Student: Which surface of this NlpC/P60 family protein from Bacillota does the minibinder cover?

The target sequence is MDPKIAEITRKYIGIPYRNAGRDLTGLDCLGLAYLFYQDFGIKIPDGDGREYSSKWVYEDPERYLRGIQKVGREVSFHEIQPLDFVYFRIGHYISHGGIMVDEHQFIHVLQNTRVHLTPMNWIWRRRLVGVRRFA

The starting binder is GDDDDDEDEDVEDIADIFYIRLQAYRASDNEITEKSKKAIAEFFQKVASQPGVDALEAANELIELLKAINQ

Backbone model:
């Protein structure tokens, strides 16, 4: 893992999940991505500017996809690099994302858990919908 | 057809999503105790026997169950 990526990763590890969370006391996957990329000087949109409930995936299932597709460029799955944003379908909806911290694992946070690292194993890879590079 | 492959996919998908959420639970400084393992197995069997289960909702309920057990 690149030393700067490792340093920034340690800053976020252990932060608890909070729906619409945008600070170091609580984050969701969008808030994590917004703050993580900001620490690398990479500016991404902070969502679409609308309020959202913890049930957002049932209220507007394509909202997540529309937000992701407005920035950066799509990258093929075999070209994944550190700092690429990976996004997943969990169940029937595109509902989750994380950031690659090396060629093997990504940082993310799930409801009722804390920010942590997860290997891009076959379970996650078969749920992988796309990869964004924000440069 | 006689065999509905959708039922097999639903059970495998639920199992995978449970695995994902349990990995996240352990990575968040939580342990899977022997008491928790029994509860996980029982809950999975209950959910897997039900048609039309929302796997995300079931996984959230599983994590709430484990938090309650460990309190």
């Amino acid at each position: 893992m690149d030393p700067k990526i490792a340093e920034i990763t340690r800053k976020y590890i252990g932060i608890p999940y909070r729906n619409a969370g945008r600070d170091l006391t609580g984050l969701d996957c969008l808030g994590l991505a917004y703050l993580f990329y900001q620490d690398f000087g990479i500016k991404i949109p902070d969502g679409d500017g609308r309020e959202y409930s913890s049930k957002w995936v049932y209220e507007d299932p394509e909202r997540y996809l529309r937000g992701i597709q407005k920035v950066g460029r799509e990258v093929s799955f075999h070209e994944i690099q550190p700092l690429d944003f990976v996004y997943f379908r969990i169940g029937h909806y595109i509902s989750h994302g994380g950031i690659m911290v090396d060629e093997h694992q990504f940082i993310h946070v799930l409801q009722n858990t804390r920010v942590h690292l997860t290997p891009m194993n076959w379970i996650w890879r078969r749920r992988l919908v796309g990869v964004r590079r924000f440069a | 057809g006689d065999d509905d492959d959708d039922e097999d996919e639903d059970v495998e998908d639920i199992a995978d999503i449970f695995y994902i959420r349990l990995q996240a639970y352990r990575a968040s400084d939580n342990e899977i105790t022997e008491k928790s393992k029994k509860a996980i197995a029982e809950f999975f069997q209950k959910v897997a026997s039900q048609p039309g289960v929302d796997a995300l909702e079931a996984a959230n309920e599983l994590i709430e169950l484990l938090k309650a057990i460990n309190q």

Tutor: It covers a nonpolar patch formed by the target's Ile90, Leu110, Ile123 and Trp124. Around it lie the positively charged Arg126 and Arg127, a polar loop from Gln111 to Arg114, and Tyr58. The binder's first and third helices supply most of the contacts. All structures and binding effects here are computed estimates, which experiments would have to confirm.

Student: Each candidate is compared with the template, the best design so far. What do the binder replacements Y19W and E64D do?

Tutor: The modelled interaction gets weaker. In the template, Tyr19 rests against the target's Ile123 and Glu64 hydrogen-bonds to its Asn112. Tryptophan is bulkier and aspartate has less reach, so either might spoil the fit, but the candidate has no reliable placement to examine.

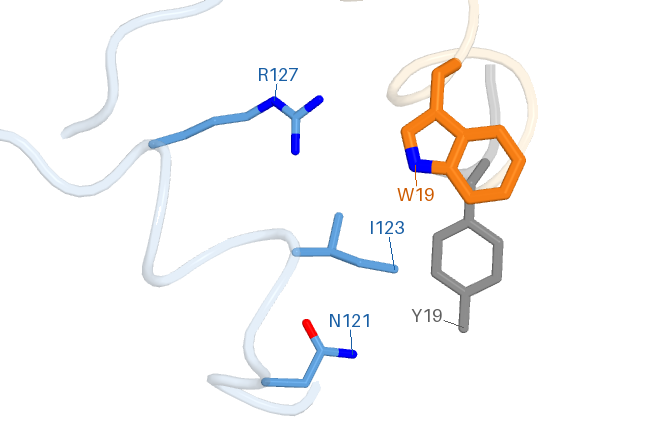
Y19W near the target's Ile123 and Arg127, with the old side chain gray, the new one orange and target residues blue. Only one of the repeated predictions is pictured each time, with dashes for its possible hydrogen bonds; a bond that most other predictions lack is treated as absent in the text.

Student: What about D54E with I63H?

Tutor: That pair is predicted to diminish binding. The binder's loop residue Asp54 hydrogen-bonds to the target's Tyr58, while Ile63 lies against the target's Asn112. A longer acid or a polar ring could disturb these contacts, although the new arrangement is too uncertain to tell.

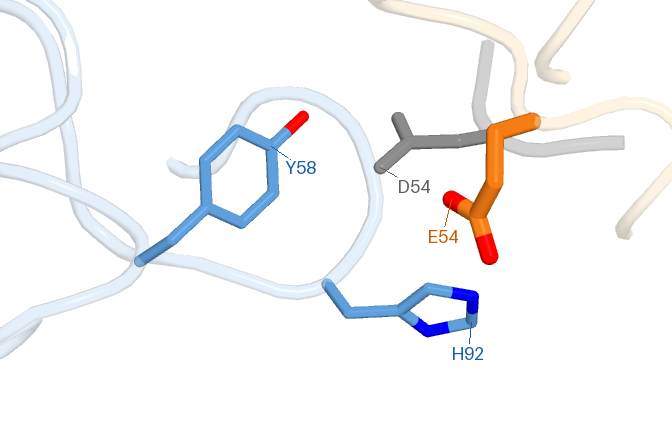
D54E beside the target's Tyr58 and His92.

Student: And I17V together with A24R?

Tutor: The modelled interaction weakens, and the binder's position becomes unclear. Its Ile17 normally meets the target's Ile90, and Ala24 fits against the target's Leu110 and Thr113. Valine may fall short, or arginine may crowd a spot suited to something small.

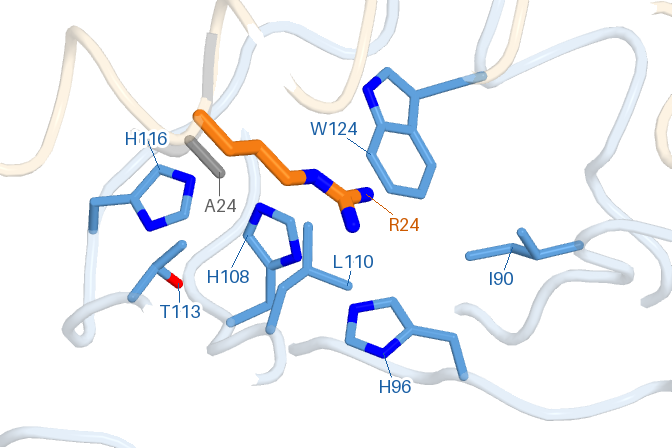
A24R overlaid on the template's pose, near the target's Leu110, Thr113 and His116.

Student: How does I20E with L56F fare?

Tutor: These replacements are expected to diminish binding. The binder's Ile20 sits against the target's Ile123 and Trp124, and its Leu56 against Ile90. Burying a charge among nonpolar groups is usually costly, which makes Glu20 a suspect. Without a dependable structure, though, the larger ring at 56 remains one too.

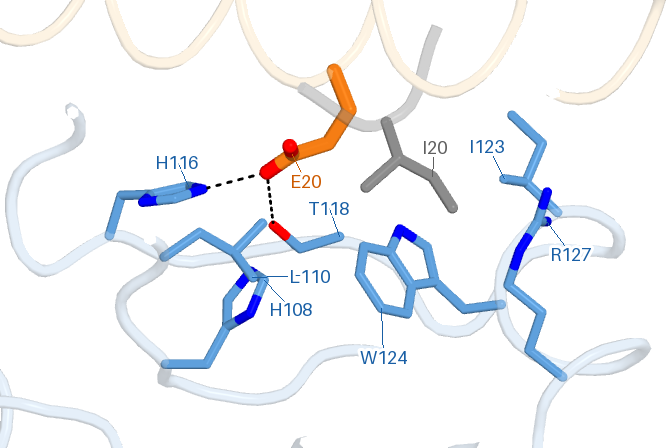
I20E near the target's Leu110, Ile123 and Trp124.

Student: Suppose the replacements are D13E and L56K.

Tutor: Binding is predicted to diminish. The template's Asp13 forms a salt bridge with the target's Arg127. Glutamate keeps that charge but shifts it, while lysine brings a charge to where Leu56 meets the target's Ile90. The candidate cannot be placed with confidence, and neither replacement can be singled out.

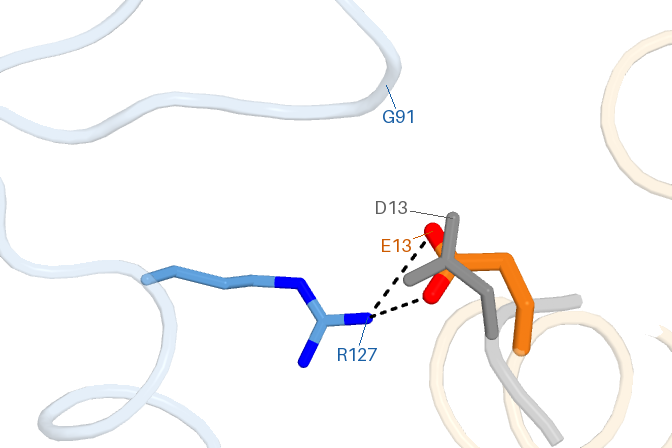
D13E with the target's Gly91 and Arg127.

Student: What does K67H do on its own?

Tutor: It makes the modelled interaction stronger. Lys67, on the binder's third helix, simply leans against the target's Asn112, whereas His67 hydrogen-bonds to that residue's backbone. The shorter, stiffer side chain probably holds a polar group where the loop can use it. This candidate becomes the template.

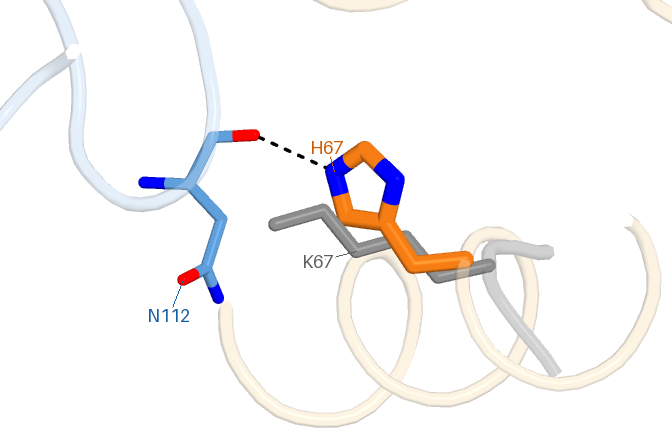
K67H beside the target's Asn112.

Student: On that template, what comes of D16E and I20H?

Tutor: The modelled interaction gets much weaker, with no trustworthy placement. The binder's Asp16 forms salt bridges with the target's Arg126 and Arg127, and glutamate keeps the charge needed for them. Histidine, however, puts a polar ring where Ile20 meets the target's Ile123 and Trp124. That seems the likelier cause, though it is not isolated.

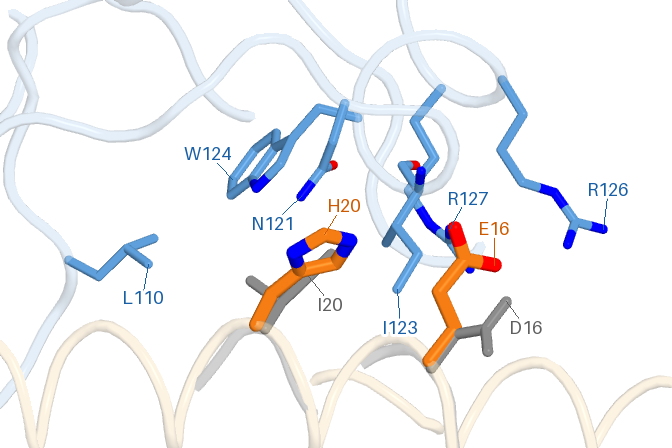
I20H and D16E overlaid on the template's pose, near the target's Ile123, Trp124, Arg126 and Arg127.

Student: How about Q23I with A24T?

Tutor: They are predicted to diminish binding sharply. The binder's Gln23 has no lasting contact with the target, but Ala24 nestles against the target's Thr113. Threonine's branch may need more room than there is, as may arginine's long chain. The complex is too poorly defined to confirm that or to clear Ile23.

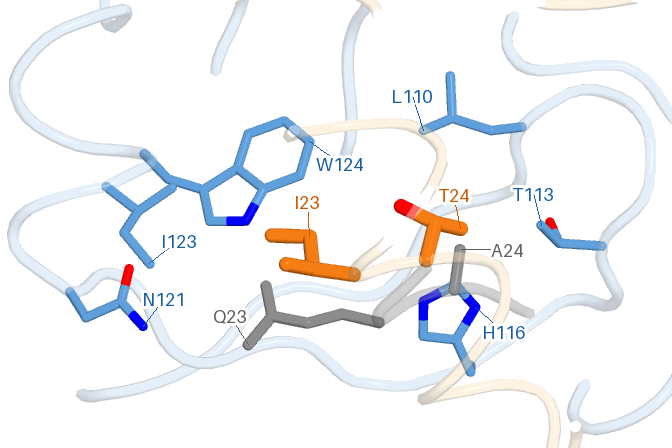
A24T and Q23I near the target's Leu110, Thr113, His116 and Ile123.

Student: And if D54S is paired with I63V?

Tutor: A weaker modelled interaction results. The binder's Ser54 no longer engages the target's Tyr58, which Asp54 both touches and hydrogen-bonds to. Val63 still reaches the target's Asn112, albeit with a smaller side chain. The lost tyrosine contact is the visible difference and plausibly contributes.

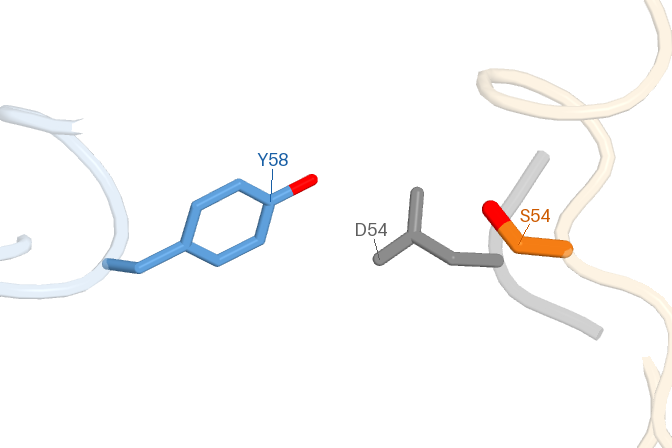
D54S beside the target's Tyr58.

Student: What is the effect of L56M and I63D?

Tutor: They are expected to diminish binding. Met56 still touches the target's Ile90 and Asp63 its Asn112, but neighboring hydrogen bonds disappear: the binder's Asn60 to the target's Gln111, and His67 to the backbone of Asn112. The third helix perhaps sits less well against that loop, even though both replaced positions keep their partners.

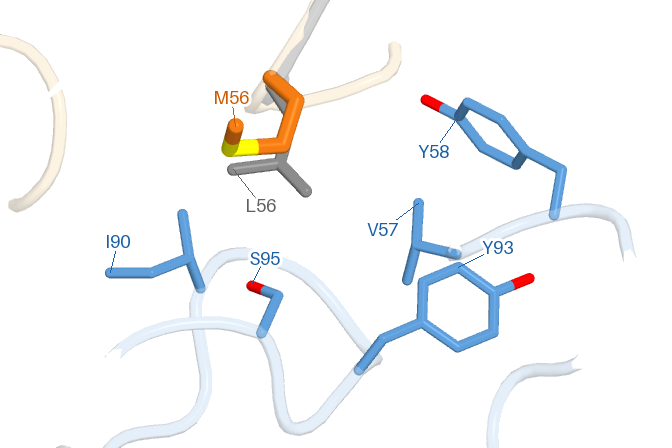
L56M near the target's Tyr58, Ile90 and Ser95.

Student: What happens with A24P and A27P?

Tutor: The modelled interaction becomes far weaker, and no convincing arrangement emerges. These binder alanines lie against the target's Thr113 and His116, respectively. Proline lacks the backbone hydrogen that a helix needs for bonding, so these replacements probably distort the first helix where it meets the target.

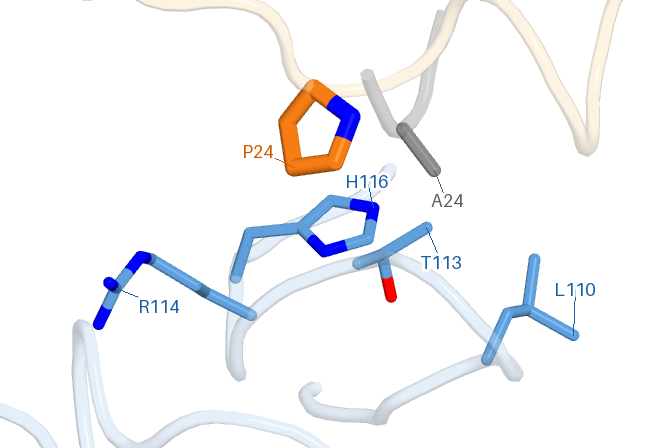
A24P near the target's Leu110, Thr113 and His116.

Student: What about E57D alone?

Tutor: The modelled interaction is essentially unchanged. The binder's Glu57 only grazes the target's Tyr58, while Asp57 rests against it and forms a hydrogen bond. The binder's Asn60 also settles against the target's Gln111. These added contacts don't explain the flat result, and the template stays as it is.

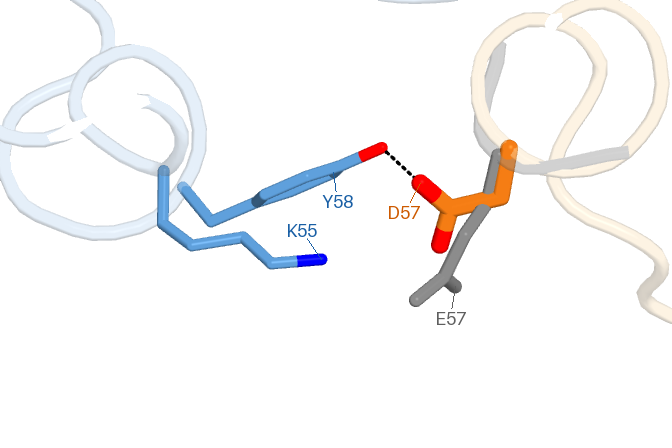
E57D beside the target's Lys55 and Tyr58.

Student: How does D16E do alongside N60V?

Tutor: This combination is predicted to boost binding. Glu16 keeps the salt bridges with the target's Arg126 and Arg127, and its longer chain now also lies against Trp122 and Arg126. Val60 trades asparagine's hydrogen bond to the target's Gln111 for close contact, and the binder's Arg21 loses its bond to that residue's backbone. Better surface fit may outweigh those losses, although the credit cannot be divided. Both replacements enter the template, and Glu16's presence here adds suspicion to His20 earlier.

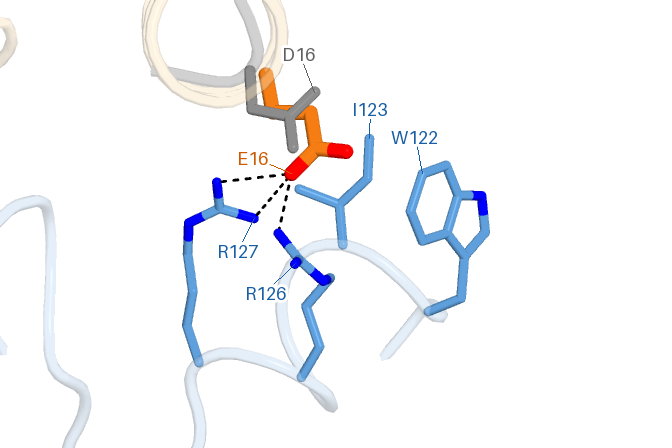
D16E near the target's Trp122, Arg126 and Arg127.

Student: From there, what do L56I and E57K do?

Tutor: They make the modelled interaction much weaker and leave the binder's placement uncertain. In this template, Leu56 only brushes the target's Val57, Tyr58, Ile90 and Ser95. The binder's Glu57 has a salt bridge with the target's Lys55 and a backbone hydrogen bond with Tyr58. Isoleucine changes a shape, while lysine reverses a charge.

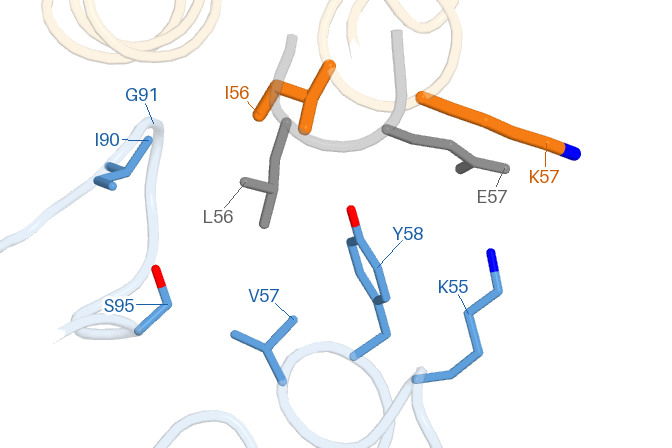
L56I and E57K overlaid on the template's pose, near the target's Lys55, Tyr58 and Ile90.

Student: And E57K by itself?

Tutor: It too is predicted to diminish binding greatly, again without a credible structure. So this replacement suffices for a large loss, and the effect of L56I remains unknown. A lysine facing the target's Lys55 probably turns attraction into repulsion, which fits with the acidic Asp57 being tolerated.

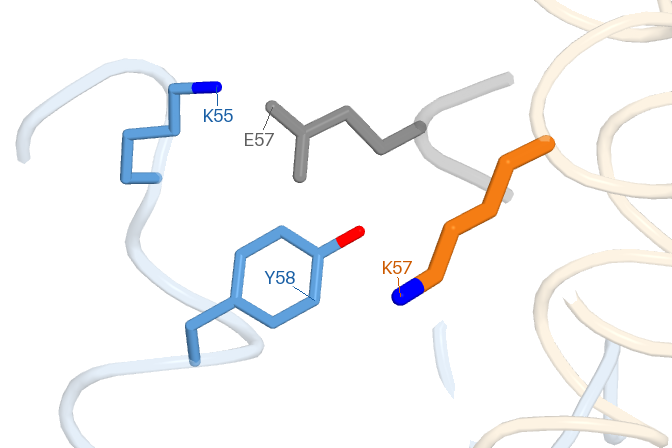
E57K overlaid on the template's pose, beside the target's Lys55 and Tyr58.

Student: What about R21F with L56K?

Tutor: The modelled interaction gets much stronger. Phe21 takes over arginine's contact with the target's Leu110, offering a nonpolar ring to a nonpolar partner. Lys56 goes beyond leucine's glancing touch, lying along the target's Ile90 and hydrogen-bonding to Ser95. The binder's Glu57 gains a hydrogen bond to the target's Tyr58, and Val60 a backbone one with Asn112, while Asp54 stops resting against Tyr58. Both replacements are kept. Since L56K also appears in a weaker candidate with D13E, its value may depend on its surroundings, or Phe21 may supply most of the gain.

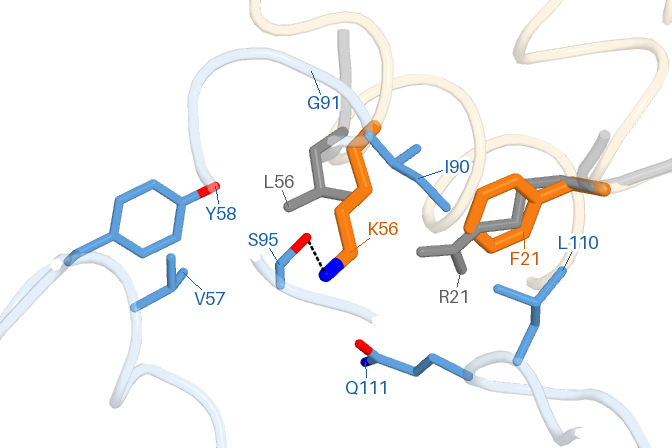
L56K and R21F near the target's Ile90, Ser95 and Leu110.

Student: Which design is best overall?

Tutor: That one, carrying D16E, R21F, L56K, N60V and K67H. Its predicted binding is far stronger than the starting binder's, and its interface is modelled with confidence.

Its sequence is GDDDDDEDEDVEDIAEIFYIFLQAYRASDNEITEKSKKAIAEFFQKVASQPGVDAKEAAVELIELLHAINQ

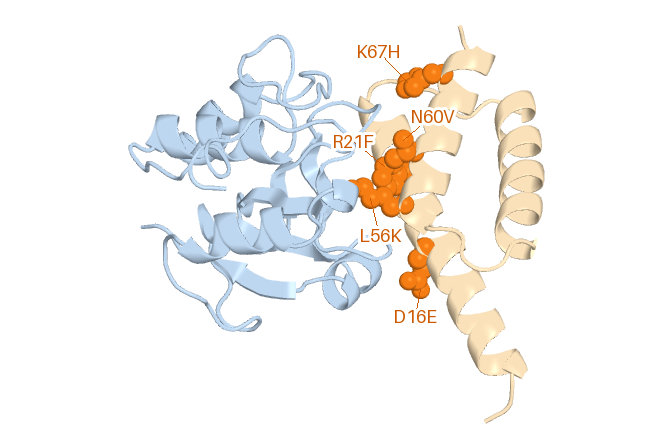
The whole final complex, with the target pale blue, the binder pale orange and side chains that differ from the start as orange spheres.

Student: So what does this target want from a binder?

Tutor: On the binder's first helix, the predictions favor acidic Asp13 and Glu16 facing the target's Arg126 and Arg127. They favor nonpolar surface from Ile17, Tyr19, Ile20 and Phe21 over the target's Ile90, Leu110, Ile123 and Trp124. Small alanines at 24 and 27 suit the target's Thr113 and His116, with the binder's Ser28 bonding to the backbone of Arg114.

On the third helix, they favor an acid at 57 near the target's Lys55 and Tyr58, and, in this setting, Lys56 reaching past Ile90 to Ser95. The binder's Val60 and Ile63 cover the target's Gln111 and Asn112, and His67 bonds to that loop's backbone.

They disfavor polar or charged side chains at binder position 20, bulk at 24 and prolines in the first helix, though that evidence comes from paired replacements. The clearest thing to avoid is lysine at 57, which alone is predicted to diminish binding greatly.